# Fitting a minibinder to a Nocardia acyl-CoA dehydrogenase family protein

The binder covers a mostly helical surface of its target, an acyl-CoA dehydrogenase family protein from Nocardia. Alanines, leucines and aromatic rings make much of this surface hydrophobic, with charged side chains and a few loops alongside.

Target sequence: MIGAALPLVLAAYLGVADAAVDLTAHLLAGRSEAHTIQSAGEMLNAYTTAEDLITAMFTDSENLNFPNTDTYAARTLSRKTVASDALITTVRLAIETTGGAGYSRACDLERLYRDIHGCQFHPLPRAKQTRFSGRVLLGHNPLG

The starting binder has 65 residues in three helices: MLEEEIDKLKEMSENSPSAEKMLEYLKKYLEVYEPYEDNPEVQPTIKEVIEVAKELVEYIEERRR

The predicted pose of the binder on its target:
């Protein structure tokens, strides 16, 4: 179940992050300040991390069998935590990179930032997810 | 539950700069999963998720016009 439902929800949030990237690129088109370019690059790195992990969740289903093993569950849940962090970082950096732009579109970025935080809540919060994955790695029952 | 998450996503898409991008990635999700919808080896719960994904896509498409 989590193998199919997580990538669905994360695909939607990836769209939110992509919109923030597009808006940043539009607002700052042609800017050449080194700090701005570096910050935009860091934003794109975070976005790339999220996109790759979420895309891997789409395609790494072993022909939609979604193996019922602790190792597969741990990998999926770890991808969710890392992707969620990267999604939030992407939108935060979009705001930081455009921070003094003063456009009416700045409230769009603030809305996208509020929206992106929804990605961190299910199925497992970070504390439970890291415990699950750590227990699997070390040879324990992940729910013990 | 998944239903509650979908309701949140529907709300997020309304009058939002993210609606088109959300739609794009949700359609990519369906492109991967929809061919397996009628596969008897796919768990029934996965078929339910595919139906929910279609509902979300339809919702966003109808409201972005």
């Amino acid at each position: 179940m989590i193998g199919a439902a997580l990538p669905l929800v994360l695909a939607a949030y990836l769209g939110v992050a992509d919109a923030a990237v597009d808006l940043t690129a539009h607002l700052l088109a042609g800017r050449s300040e080194a700090h701005t370019i570096q910050s935009a690059g860091e934003m794109l790195n975070a976005y790339t991390t999220a996109e790759d992990l979420i895309t891997a969740m789409f395609t790494d289903s072993e022909n939609l069998n979604f193996p019922n093993t602790d190792t597969y569950a741990a990998r999926t849940l770890s991808r969710k935590t890392v992707a969620s962090d990267a999604l939030i970082t992407t939108v935060r950096l979009a705001i930081e990179t455009t921070g003094g732009a003063g456009y009416s579109r700045a409230c769009d970025l603030e809305r996208l930032y509020r929206d992106i935080h929804g990605c961190q809540f299910h199925p497992l919060p970070r504390a439970k997810q890291t415990r699950f994955s750590g227990r699997v790695l070390l040879g324990h029952n992940p729910l013990g | 539950m998944l239903e509650e998450e979908i309701d949140k996503l529907k709300e997020m898409s309304e009058n939002s700069p993210s609606a088109e991008k959300m739609l794009e990635y949700l359609k990519k999700y369906l492109e991967v999963y929809e061919p397996y919808e009628d596969n008897p080896e796919v768990q029934p719960t996965i078929k339910e998720v595919i139906e929910v994904a279609k509902e979300l896509v339809e919702y966003i498409e109808e409201r972005r016009r």

All structures and binding effects here are computed, with none measured experimentally. Each step makes substitutions in the baseline, the best binder so far.

## 1. Met12Ile + Tyr25Lys

What happens with a branched side chain at binder position 12 and a positive charge at 25? Computed binding is about unchanged, and the baseline stays. Ile12 keeps methionine's contacts. Lys25 gives up packing on target Gly15, but forms a salt bridge with target Asp18 and still hydrogen-bonds to target Tyr47, plausibly compensating for the lost ring.

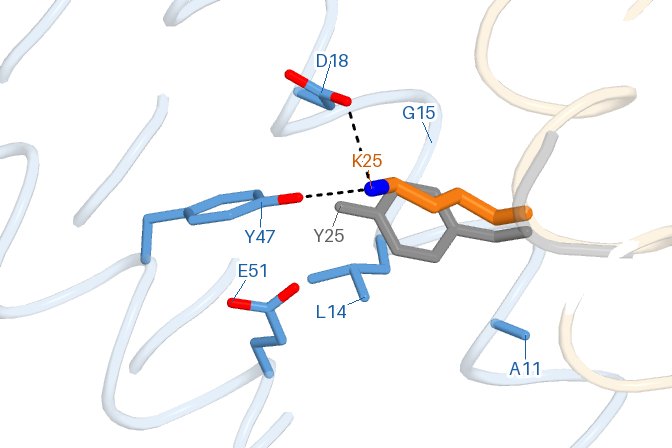
Tyr25Lys beside target Asp18 and Tyr47, with the old side chain gray, the new one orange and target residues blue. Throughout, dashed lines are the polar contacts of just the one model drawn; only those that persist from model to model count as bonds in the text.

## 2. Pro17Glu + Met22Thr

How do two more polar side chains fare? Predicted affinity decreases sharply. Pro17 rests against target Asp108 and Leu112; glutamate loses the leucine and likely repels the aspartate. Thr22 hydrogen-bonds to the backbone of target Ala12 but no longer reaches target Gly15 or Val16. The binder's backbone hydrogen bonds to target Arg111 also disappear.

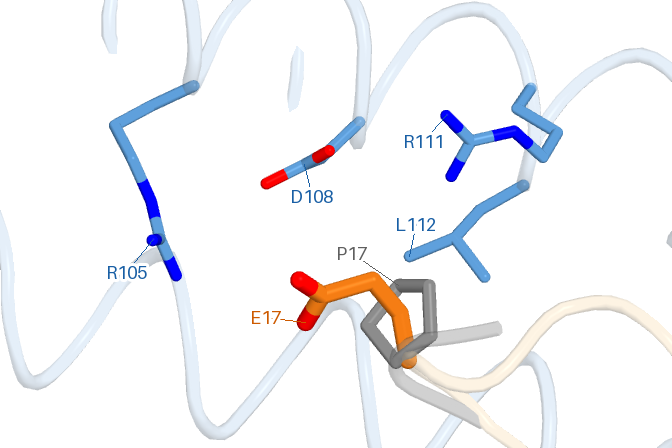
Pro17Glu near target Asp108, Arg111 and Leu112.

## 3. Tyr33Trp + Val49Phe

What does extra aromatic bulk do at 33 and 49? The pair scores below the baseline. Trp33 exchanges target Ala4 for Pro7, Phe49 loses target Met1, and binder Leu26 and Ala53 lose their contacts. Two enlarged residues around the same patch may crowd each other.

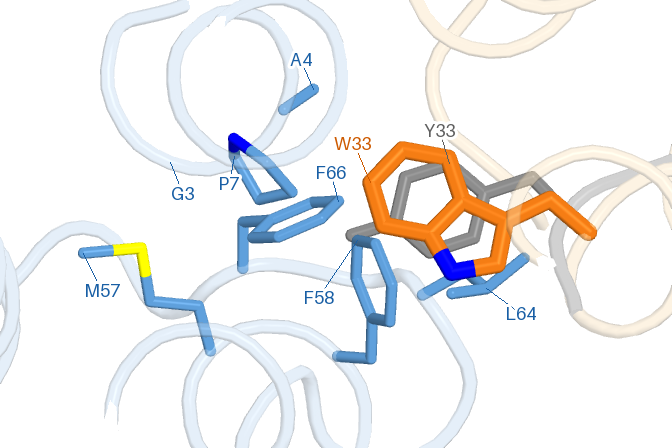
Tyr33Trp among target Pro7, Phe58, Leu64 and Phe66.

## 4. Leu9Ile + Glu11Met

And if helix 1 takes a leucine isomer and sheds a charge? Computed binding goes up, making this the new baseline. Ile9 keeps target Ala12 and trades target Tyr13 for Val9, while position 11 only grazes target Arg111 either way. Binder Tyr25 gains a hydrogen bond to target Glu51, though binder Met22 loses some packing. These mixed changes single out neither substitution.

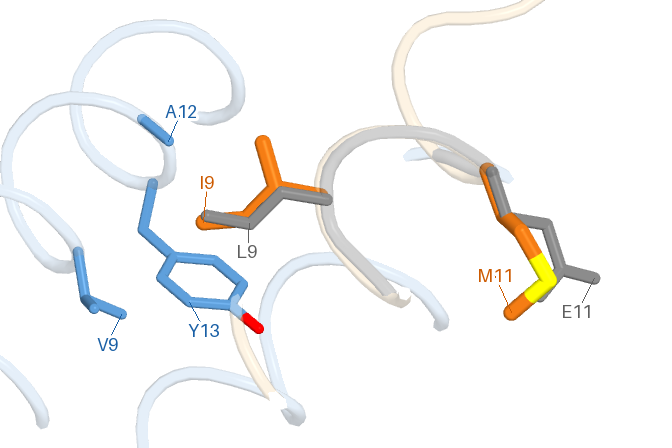
Leu9Ile + Glu11Met with target Val9, Ala12 and Tyr13.

## 5. Tyr25Leu + Val42Tyr

What comes of removing a tyrosine at 25 and adding one at 42? This is predicted to impair binding severely. Leu25 touches only target Leu14, and its hydrocarbon side chain cannot replace the hydrogen bonds to target Asp18, Tyr47 and Glu51. That loss probably outweighs Tyr42's new hydrogen bond to the backbone of target Asn63.

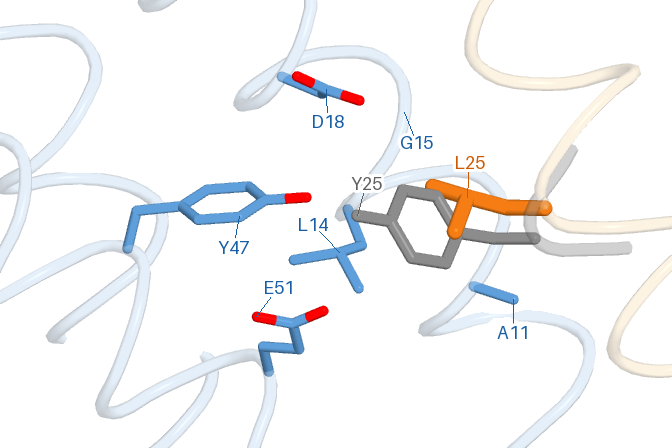
Tyr25Leu facing target Leu14, Asp18, Tyr47 and Glu51.

## 6. Glu3Gln + Ile46Val

Does neutralizing position 3 while trimming 46 matter? The pair is predicted to be tolerated, with no gain to carry forward. Position 3 has no lasting contact in either form, and valine still reaches target Ala4 and Phe66.

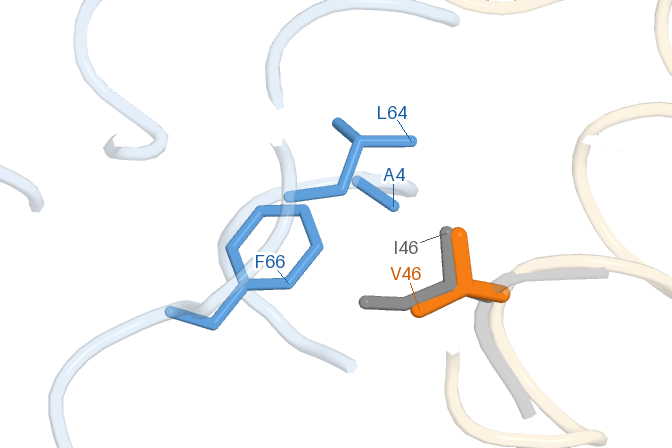
Ile46Val beside target Ala4, Leu64 and Phe66.

## 7. Ile6Leu + Met12Ile

What about two conservative hydrophobic substitutions in helix 1? Computed binding goes down. Ile12 again preserves its contacts, but position 6 loses a faint touch on target Leu8, and binder Tyr25 loses its bond to target Glu51. Since Met12Ile belongs to a neutral pair in step 1, suspicion falls on Leu6, perhaps through altered helix packing.

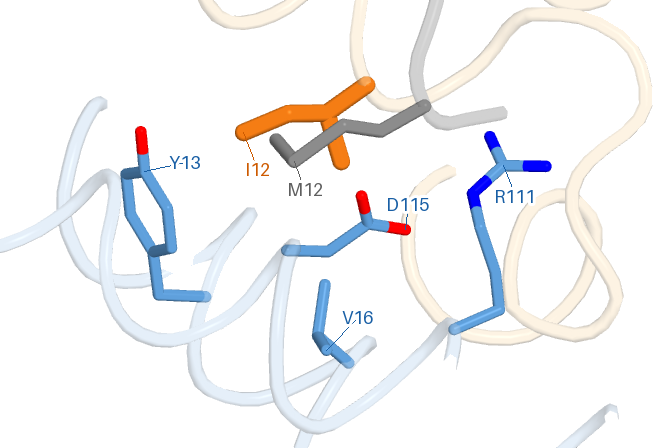
Met12Ile among target Tyr13, Val16, Arg111 and Asp115.

## 8. Tyr25Lys + Tyr33Trp

How do lysine at 25 and tryptophan at 33 behave together? Predicted affinity increases, and both enter the baseline. Trp33 retains tyrosine's partners, adds target Pro7, Leu8, Phe58 and Glu62, and hydrogen-bonds to the backbone of target Phe58 and Ser61. Lys25 loses target Gly15 and Glu51 but forms a salt bridge with target Asp18.

Neither substitution brings a gain in its earlier pairing. As in step 1, binder Tyr29 leaves target Pro7 and Leu8, so lysine may let it shift and make room for tryptophan.

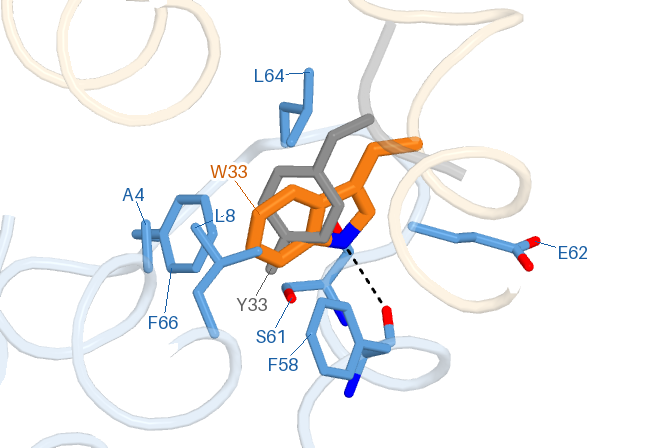
Tyr33Trp with target Leu8, Phe58, Ser61 and Glu62.

## 9. Lys8Ile + Glu14Ile

What if two charged residues become isoleucines? The change is predicted to be damaging. Ile8 still lies against target His122 but loses lysine's hydrogen bond to the backbone of target Phe121. Ile14 keeps the backbone bond to target Arg111, yet adds a greasy side chain without new packing, which may suit this loop poorly.

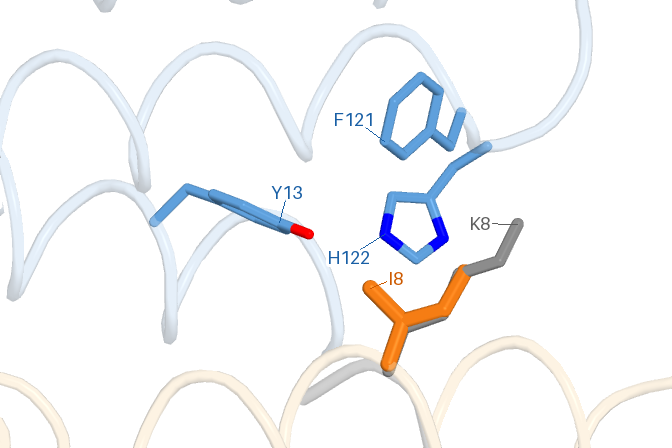
Lys8Ile near target Tyr13, Phe121 and His122.

## 10. Lys8Ile + Met12Ile

And with the second isoleucine at 12 instead? This scores level with the baseline, which stays. The bond to target Phe121 vanishes again and Ile12 loses target Val16, while binder Leu26 and Val49 gain packing. That bond therefore looks dispensable, hinting that Glu14Ile is the costlier part of step 9.

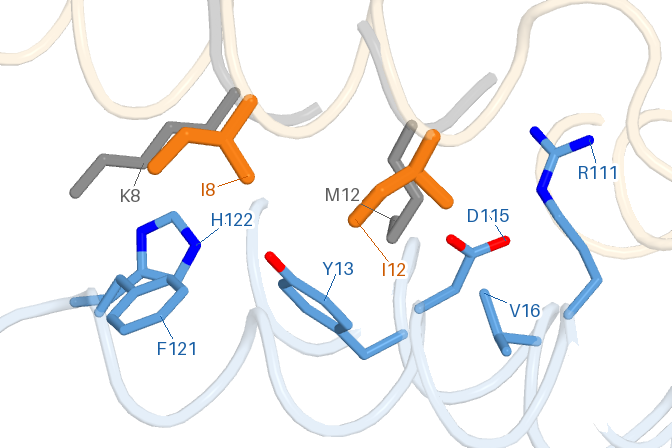
Lys8Ile + Met12Ile with target Tyr13, Val16, Phe121 and His122.

## 11. Glu14Asn + Ser18Ala

What do the charge at 14 and the hydroxyl at 18 contribute? Predicted affinity holds steady without them, and the baseline is retained. Asn14 bonds to target Arg111 through its backbone, as glutamate does, and alanine covers target Val16 as serine does.

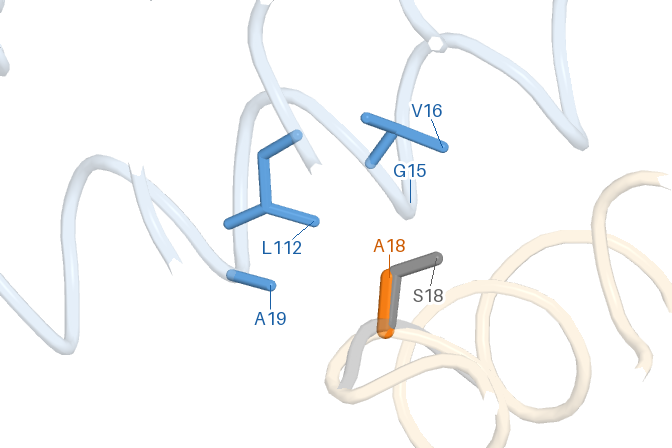
Ser18Ala beside target Gly15, Val16 and Ala19.

## 12. Leu2Phe + Asn15Gly

What follows from a ring at 2 and no side chain at 15? Computed binding hardly moves, so neither is kept. Phe2 turns a glancing contact into packing on target Ala5 and Leu8, and Gly15 preserves the backbone bond to target Arg111. Binder Trp33 loses its bond to target Ser61, possibly offsetting the added packing.

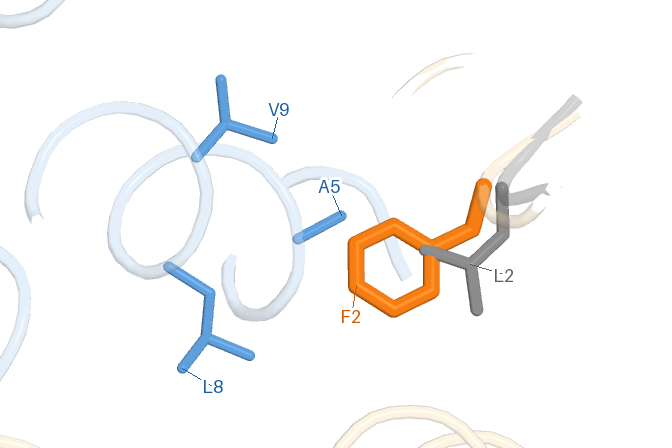
Leu2Phe near target Ala5, Leu8 and Val9.

## 13. Met22Glu + Ile46Glu

How does the interface respond to glutamates at 22 and 46? The variant scores far below the baseline, and no reliable bound arrangement emerges. In the baseline, Met22 covers target Ala12, Gly15 and Val16, while Ile46 meets target Leu64 and Phe66. Burying charges against these nonpolar patches would probably strip away water without supplying partners.

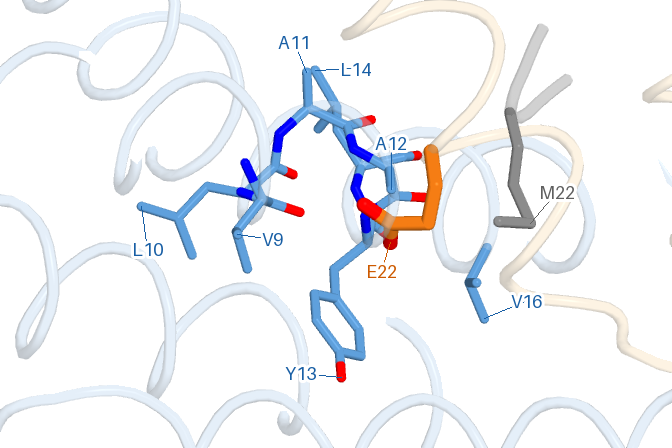
Met22Glu, laid onto the baseline's pose, near target Ala12, Tyr13 and Val16.

## 14. Glu5Asp + Ile46Phe

What about shortening the acid at 5 while enlarging 46? Predicted affinity decreases. Asp5 keeps its hydrogen bond to target His122 but falls short of target Pro123. Phe46 adds target Ala4, yet binder Leu30, Val32 and Trp33 all lose some packing, suggesting that the ring disturbs helix 2.

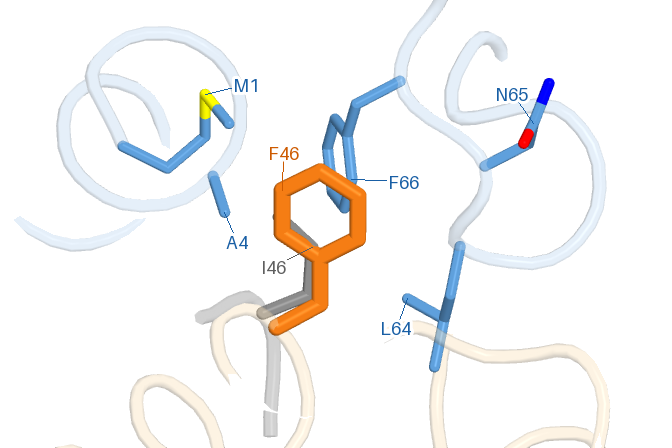
Ile46Phe among target Ala4, Leu64 and Phe66.

## 15. Ser16Asp + Tyr29Phe

What happens when 16 gains a charge and 29 loses its hydroxyl? The pair is predicted to impair binding. Phe29 cannot hydrogen-bond to target Thr55 and moves toward target Pro7 and Leu8. Asp16 loses serine's light contact with target Arg111 and Asp115, perhaps repelled by the latter. Either substitution could be responsible.

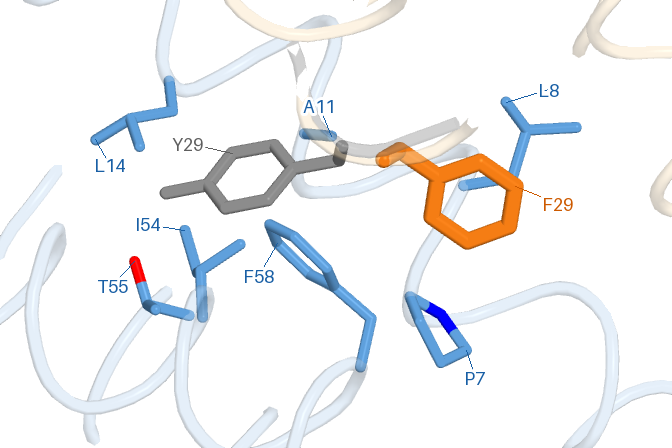
Tyr29Phe with target Pro7, Leu8, Thr55 and Phe58.

## 16. Leu30Val + Ala53Val

How do valines fare at 30 and 53, shrinking one residue and enlarging the other? Computed binding goes down. Both original residues touch target Leu8; Val53 still does, but Val30 scarcely reaches it. Valine's modest preference for helices may add to the cost.

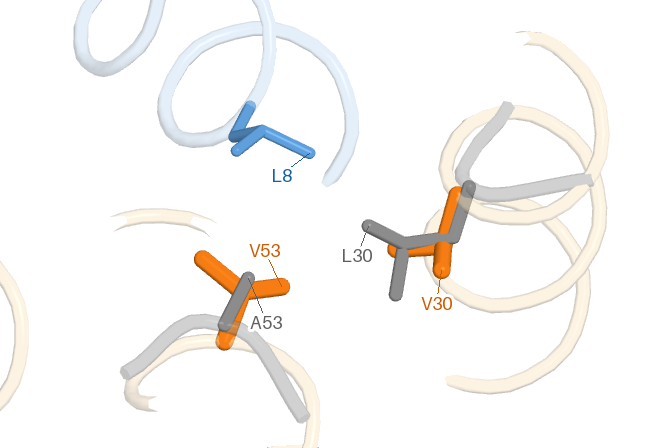
Leu30Val + Ala53Val around target Leu8.

## What does this target want?

The best design is the baseline from step 8, which carries Leu9Ile + Glu11Met + Tyr25Lys + Tyr33Trp and scores above the start: MLEEEIDKIKMMSENSPSAEKMLEKLKKYLEVWEPYEDNPEVQPTIKEVIEVAKELVEYIEERRR

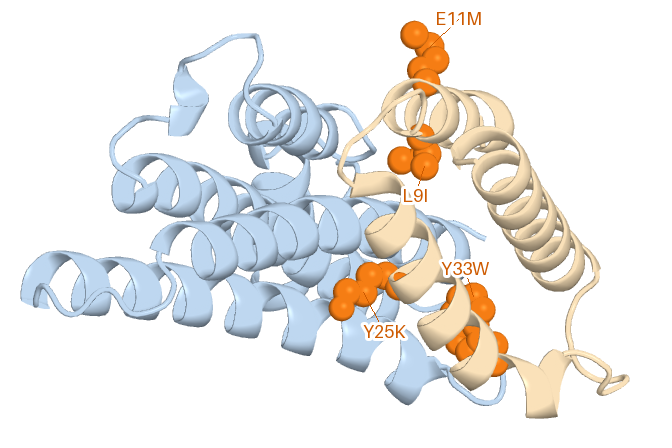
The final complex, with the target pale blue, the binder pale orange and the substituted side chains as orange spheres.

Because substitutions come in pairs, preferences at single positions remain inferences. The predictions favor an interface centered on binder helix 2. Position 25 suits a long side chain with a polar tip, lysine or tyrosine, reaching target Asp18 and Tyr47, while binder Lys21 and Lys28 pair with nearby target acids. Tyrosine at 29 supplies a hydrogen bond to target Thr55. Tryptophan at 33, when accompanied by Lys25, fills the patch around target Phe58, Leu64 and Phe66.

Around that center, they favor nonpolar binder residues of fitting size: isoleucine at 9, methionine at 12 and 22, proline at 17, leucine at 30, and isoleucine or valine at 46. Binder positions 14 and 15 hold target Arg111 through their backbone and accept asparagine and glycine, respectively.

The largest predicted losses accompany acids placed against hydrophobic patches or beside target Asp108, and removal of the polar tip at 25. Designs with phenylalanine at 46 or 49 also score lower, so extra bulk there appears best avoided.